The binder covers a surface of the archaeal large ribosomal subunit protein eL18 that is built from helices, strands and their connecting loops. Lysines and glutamates are plentiful there, and each offers both a charged tip and a hydrocarbon stem. The binder is a 94-residue minibinder that faces this surface with its second and fourth helices.

Target sequence: MSKKNPRIRKLVKKLKQKSHQEGTKIWKDIAERLEKPRSNYSEVNISKINRHVKEGEDIIVPGKVLGSGRLEKPVNIAALDFSDTAITKIKQADGEHLSIEELIQKNPKGSGITIIG

Starting binder: DLEAMVERIPGFPDENREQAALLLDRLRDLIRRYREAVRHARGEARRELERLRAEVVDAFARLGREQTDENFLRVFDAMGALRRRARRILRAAQ

Co-folded model of the target and the binder:
Amino acid sequence: MSKKNPRIRKLVKKLKQKSHQEGTKIWKDIAERLEKPRSNYSEVNISKINRHVKEGEDIIVPGKVLGSGRLEKPVNIAALDFSDTAITKIKQADGEHLSIEELIQKNPKGSGITIIG
Amino acid sequence: DLEAMVERIPGFPDENREQAALLLDRLRDLIRRYREAVRHARGEARRELERLRAEVVDAFARLGREQTDENFLRVFDAMGALRRRARRILRAAQ
């Protein structure tokens, strides 16, 4: 924990608190993933997201979204980071990109969220 | 009336303050996009835009009666559908 970026430390703390407050496992699962070394964080291309999601779905990537591939559906994607190309493709498909903090605000219980990565 | 909804969000309970803050931010952006899209919408596109706006208003009315997580999600989902339609209209107008 003390080796982590301060934003990541704060996010992990918020995830654990929210998991406890809501009685749900998803935020704890993400927090545990983010406590691992950064080399274990997901790097997920747009093409992988396109294969696994439904129109209008909220998803979370515990890591970075990269811009390779094509996105053919509007999806709402939360992640730690996005390449500029990924952001463009998400907008062109009429989706949204979010921070993980924003997804927690939107959906405190985490119901219906798919983890990719 | 989407603008009237903006004025009512600050009155939501403190326990919903994070959800309300995100809702307010997204709603302000949505209003800007909606206004621009309606300037370009005619016929079926206009009717669909108006139908989606009505769905946002209905979802918000339910949220106003009961501030549950499900009702917040319903408003966010309805706003998402309206935003997607508005963006499609604006892209076609370019």

All structures and outcomes here are computed predictions, and none is a laboratory measurement. Each variant is made from the best design so far, called the parent, and is compared with it.

We begin with Gln19Lys, on binder helix 2, where the glutamine rests against target Pro108. Once this edit is made, the predicted interaction with the target is undermined. The complex has no reliable placement, so contacts cannot explain the loss. The parent keeps Gln19.

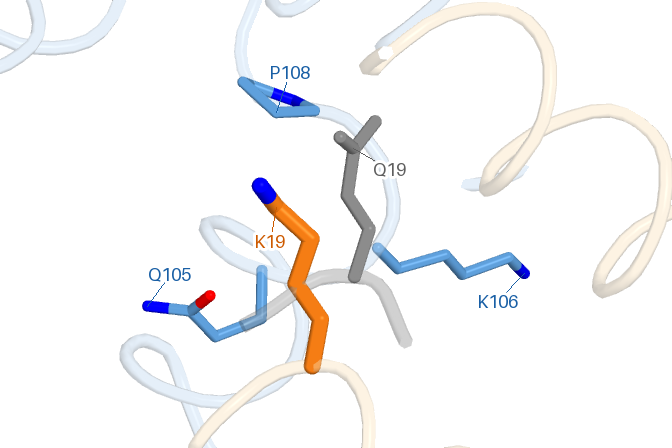
Gln19Lys is shown near target Gln105, Lys106 and Pro108, with the old side chain gray, the new one orange and target residues blue. Dashes in these pictures mark polar contacts in a single prediction; the text counts only contacts that most of the models share.

The next variant combines Gln19Lys with Leu73Ala and Phe76Tyr on helix 4. In the parent, Gln19 meets target Pro108, Leu73 lies against target Lys106 and Asn107, and Phe76 also touches that lysine. Computationally, this binder compares favorably with the parent. It shifts on the target, bringing Lys19 against target Gln105, while Ala73 only grazes the surface. Tyr76 lies across target Glu102, Gln105 and Lys106 and hydrogen bonds to the glutamine, and binder Asp69 gains a salt bridge to target Lys18. A smaller residue at 73 and a hydroxyl at 76 may together allow this seating, though their effects are not separated. Notice that an edit that hurts alone can belong to a helpful combination. All three are carried forward.

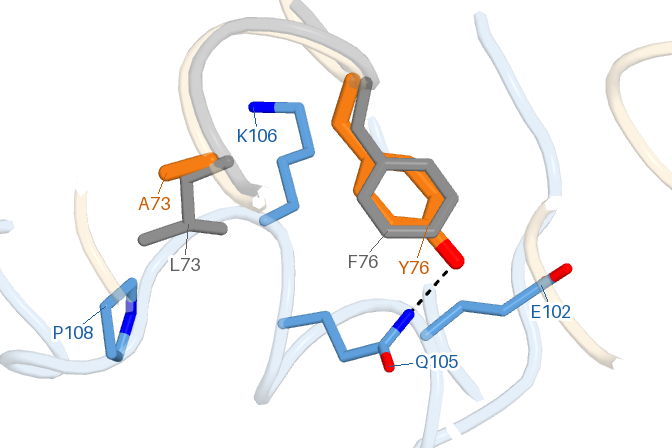
Leu73Ala and Phe76Tyr appear with target Glu102, Gln105, Lys106 and Pro108, the old binder overlaid on the new pose.

Now consider Arg26Thr with Arg87Asp. Binder Arg26 forms salt bridges with target Glu96 and Glu102, hydrogen bonds to the backbone of target His97 and touches target Leu98. Binder Arg87 pairs with the same Glu96 and contacts target Lys91 and the Gly95 backbone. Predicted affinity after these edits stands far below that of the parent, and no dependable pose emerges. Threonine cannot replace a long cation, and aspartate brings negative charge toward an acidic patch, so lost charge pairing is the likely cause. Both arginines stay.

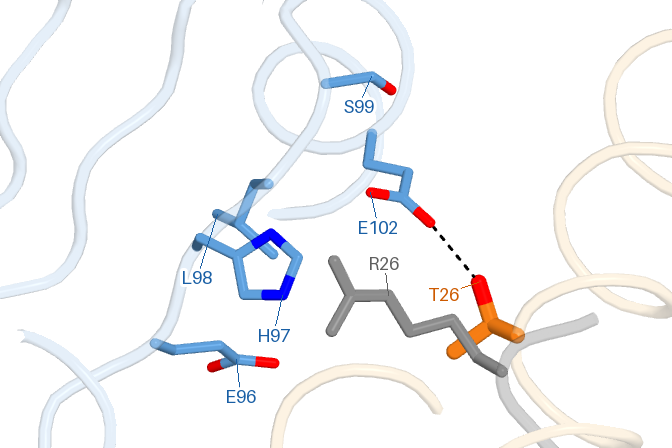
Arg26Thr is shown beside target Glu96, His97, Leu98, Ser99 and Glu102.

Lys19Arg and Ala73Gln enlarge a lysine that leans on target Gln105 and an alanine that skims target Gln105, Lys106 and Pro108. Relative to the parent, the pair greatly weakens the modelled association. The binder's placement becomes uncertain. Crowding at 73 is plausible, but the arginine may contribute, and neither edit is kept.

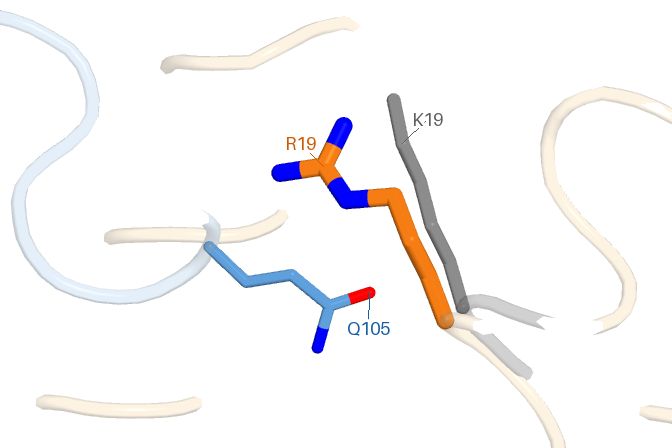
Lys19Arg appears with target Gln105, the variant overlaid on the parent's pose.

Phe72Gln, Tyr76Ser and Gly80Lys all fall on helix 4. Phe72 brushes target Gln105, Gly80 brushes target Glu96, and Tyr76 spans target Glu102, Gln105 and Lys106. With these edits in place, the binder is predicted to underperform the parent by a wide margin. No trustworthy complex results. Removing the tyrosine ring could strip away useful packing, although the other edits cannot be excluded as causes. The parent is retained.

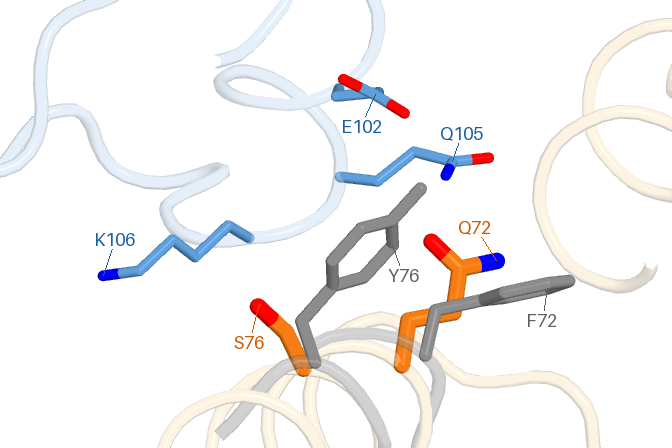
Tyr76Ser and Phe72Gln are shown on the parent's pose with target Glu102, Gln105 and Lys106.

On helix 2, Leu22Phe comes together with Val38Glu. Leu22 sits against target Glu101 and Glu102, whereas Val38 makes no consistent target contact. Once these edits are made, the computed interaction is greatly strengthened. Phe22 touches the same glutamates, and Glu38 has no regular partner. Binder Lys19 gains a backbone hydrogen bond with target Gln105, and binder Phe72 settles against that residue. The broader ring may cover the glutamate stems better, but an indirect effect of Glu38 remains possible. This variant becomes the parent.

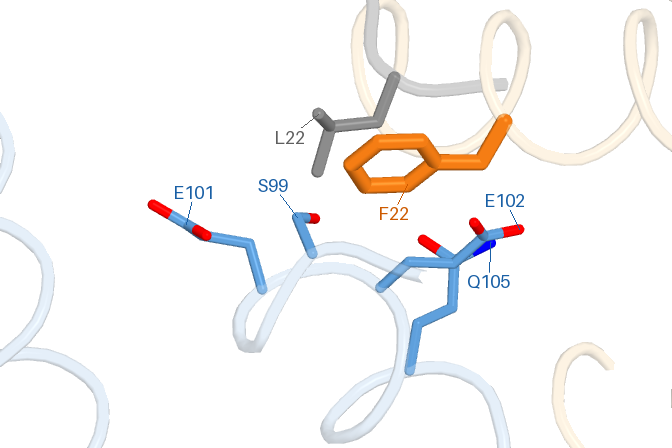
Leu22Phe is shown with target Ser99, Glu101, Glu102 and Gln105.

Gly80Phe places a ring on helix 4 where the glycine now has no lasting contact with the target. Computationally, the binder carrying it binds more favorably than the parent. Phe80 nestles against target Asn76, Glu96, Leu98 and Lys106. Binder Asp77 gains a salt bridge to that lysine, while binder Arg33 loses one to target Asp94. The ring probably fills vacant space over the leucine and the neighboring side-chain stems. The edit is carried forward.

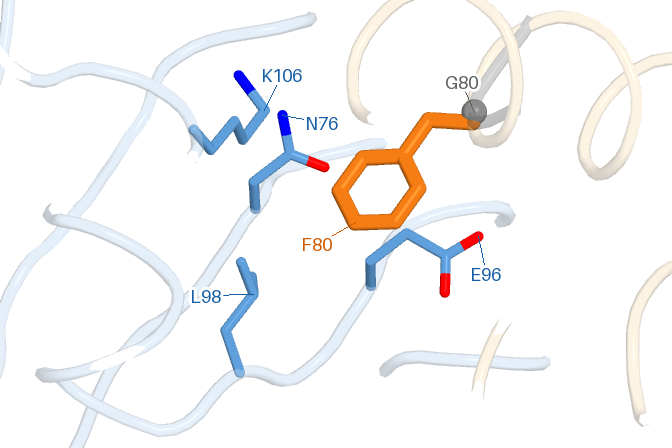
Gly80Phe appears among target Asn76, Glu96, Leu98 and Lys106, the old binder overlaid on the new pose.

Phe80Leu exchanges that ring, with its contacts to target Asn76, Glu96, Leu98 and Lys106, for a branched aliphatic chain. Expected affinity after the edit stands well below that of the parent. Leucine still touches target Glu96 and Lys106 but misses Asn76 and Leu98, and binder Tyr76 loses its hydrogen bond to target Gln105. Hydrophobicity alone seems insufficient here, with reach and flat shape likely to matter. Phe80 stays.

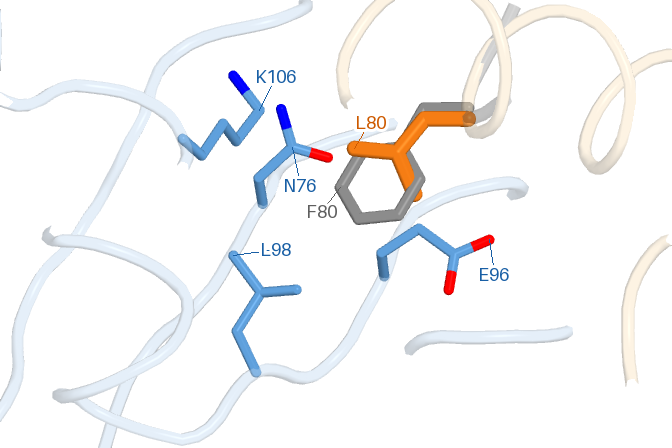
Phe80Leu is shown with target Asn76, Glu96, Leu98 and Lys106.

Asp14Glu lengthens a binder loop residue that has no regular target partner. Relative to the parent, it leaves the predicted association essentially unaltered. The glutamate finds no partner either, as is reasonable for a conservative change outside the interface. It is not adopted.

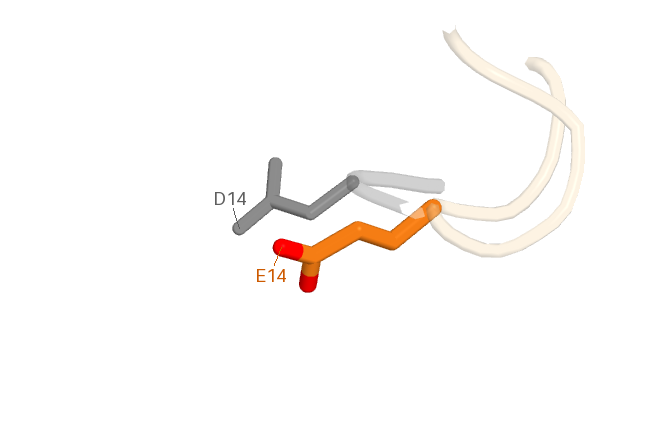
Asp14Glu is shown with no target residue near enough to draw.

Lys19Arg is next paired with Phe80Gly. The lysine touches target Gln105, and the ring covers the patch around target Leu98. With both in place, the binder falls far short of the parent in the prediction. Arg19 hydrogen bonds to the side chain and backbone of target Gln105, but Gly80 leaves its patch bare. Binder Tyr76 also loses hold of target Gln105, and binder Asp69 loses its bridge to target Lys18. New hydrogen bonds evidently need not improve a design. The single edits at 80 point to the missing ring as a cause, though Arg19 may also disturb Tyr76. Neither edit is kept.

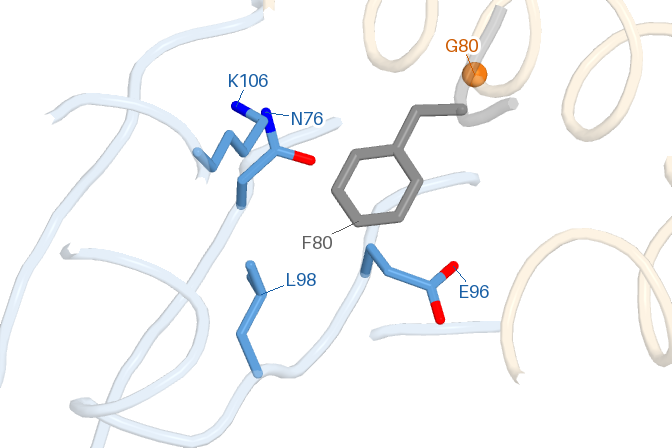
Phe80Gly appears beside target Asn76, Glu96, Leu98 and Lys106.

Arg26His and Arg83Ile replace arginines that both pair with target Glu96. Arg26 also engages target Glu102 and the His97 backbone, while Arg83 sits near the like charge of target Lys91. Once these edits are made, the modelled interaction is severely undermined. His26 manages only a hydrogen bond to target Glu102, and Ile83 hardly reaches target Glu96. The lost salt bridges probably outweigh any relief from repulsion, and the parent stands.

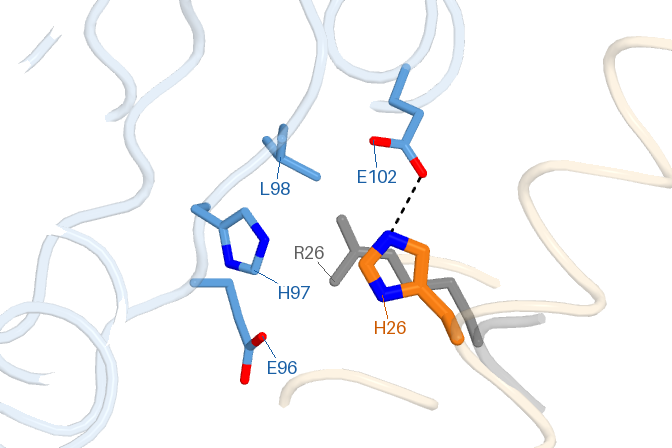
Arg26His is shown with target Glu96, His97, Leu98 and Glu102.

Lys19Glu, Asp69Phe and Phe80Met act across the interface. Lys19 touches target Gln105, Asp69 pairs with target Lys18 near target Glu22 and Pro108, and Phe80 covers the target's Leu98 patch. Computationally, this binder compares very unfavorably with the parent, and its position on the target is unresolved. A charge reversal, a removed salt bridge partner and a lost ring could each contribute. All three edits are dropped.

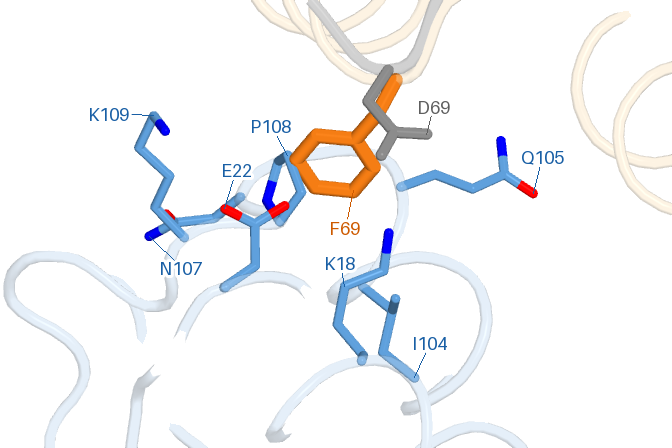
Asp69Phe is shown on the parent's pose among target residues including Lys18, Glu22, Pro108 and Lys109.

Asp77Trp and Phe80Lys alter neighbors of target Lys106, which forms a salt bridge with the aspartate and lies against the ring. Predicted affinity after these edits stands far below that of the parent. There is no credible pose to inspect, but removing an acid and adding a cation beside a target lysine is likely to be costly, as is losing the ring at 80. The parent is unchanged.

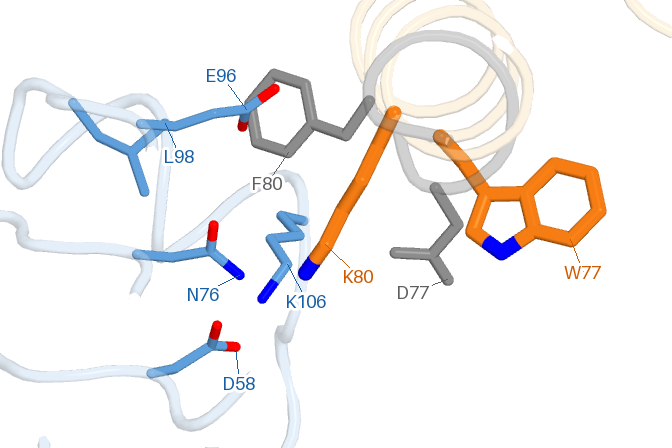
Phe80Lys and Asp77Trp appear with target Asp58, Asn76, Glu96, Leu98 and Lys106.

Ala73Val adds two methyl groups to a binder residue that now rests on target Lys106. Relative to the parent, it sharply weakens the computed association, and the binder can no longer be placed with confidence. Leucine was accommodated here in the starting pose, so any size limit presumably belongs to the shifted one. Valine's branching near the backbone also suits a helix less well. Ala73 stays.

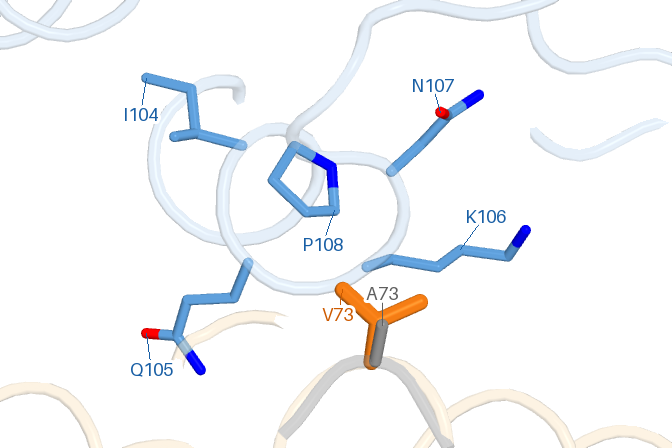
Ala73Val is shown on the parent's pose beside target Ile104 through Pro108.

Val75Tyr enlarges a helix 4 residue with no persistent target contact. With it in place, the binder is predicted to roughly match the parent. The tyrosine likewise fails to engage the target. Successive helix residues point in different directions, which probably explains why it does so little beside Tyr76. The parent keeps valine.

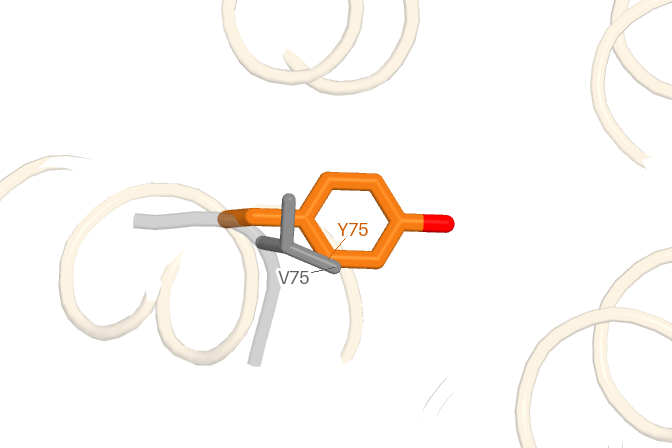
Val75Tyr is shown with no target residue within drawing range.

Asp14Glu, Leu27Ala and Gly64Leu change a binder loop, helix 2 and helix 3, at positions without stable target contacts. Once they are made, the predicted interaction is preserved much as in the parent. None of the new side chains engages the target, and small contact changes at binder Arg83 and Arg87 bring no clear advantage. The edits are not carried forward.

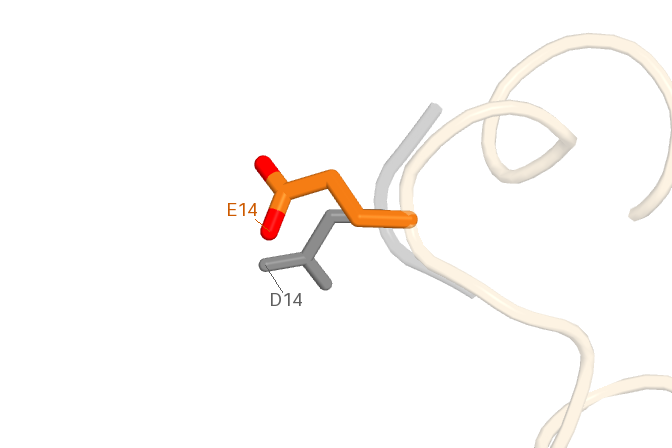
Asp14Glu appears without target residues, none being close enough to draw.

The best design overall carries Gln19Lys, Leu22Phe, Val38Glu, Leu73Ala, Phe76Tyr and Gly80Phe. Its interface is confidently modelled, and it is predicted to bind far better than the starting binder.

Final binder: DLEAMVERIPGFPDENREKAAFLLDRLRDLIRRYREAERHARGEARRELERLRAEVVDAFARLGREQTDENFARVYDAMFALRRRARRILRAAQ

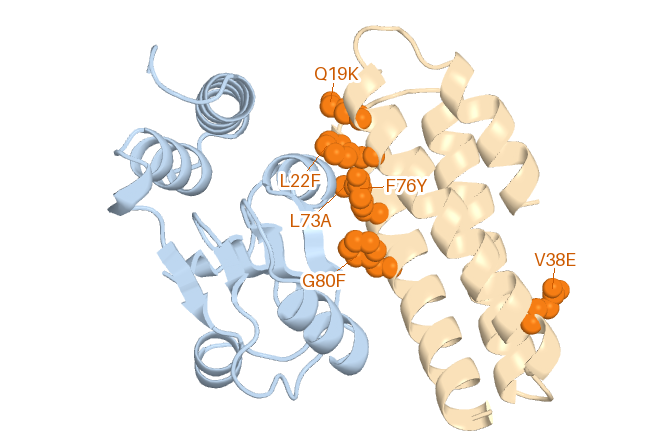
The whole final complex shows the target in pale blue and the binder in pale orange, with side chains that differ from the start as orange spheres.

Against this target, the predictions favor aromatic packing surrounded by complementary charges. The clearest single-edit evidence supports phenylalanine at binder position 80, reaching target Asn76 and Leu98, and a small alanine at 73 against target Lys106. Combined edits support tyrosine at 76, which both packs and hydrogen bonds around target Glu102 and Gln105, and phenylalanine at 22 over target Glu101 and Glu102. Lysine at 19 suits this arrangement but has no demonstrated benefit alone.

Around that center, the favored design presents arginines at 26, 83 and 87 to target Glu96, with Arg26 also reaching target Glu102, and aspartates at 69 and 77 to target Lys18 and Lys106. The predictions argue against stripping away these charge pairs, replacing the rings at 76 and 80 with nonaromatic side chains, or enlarging position 73 in this pose. They show little to gain from edits confined to positions outside the interface.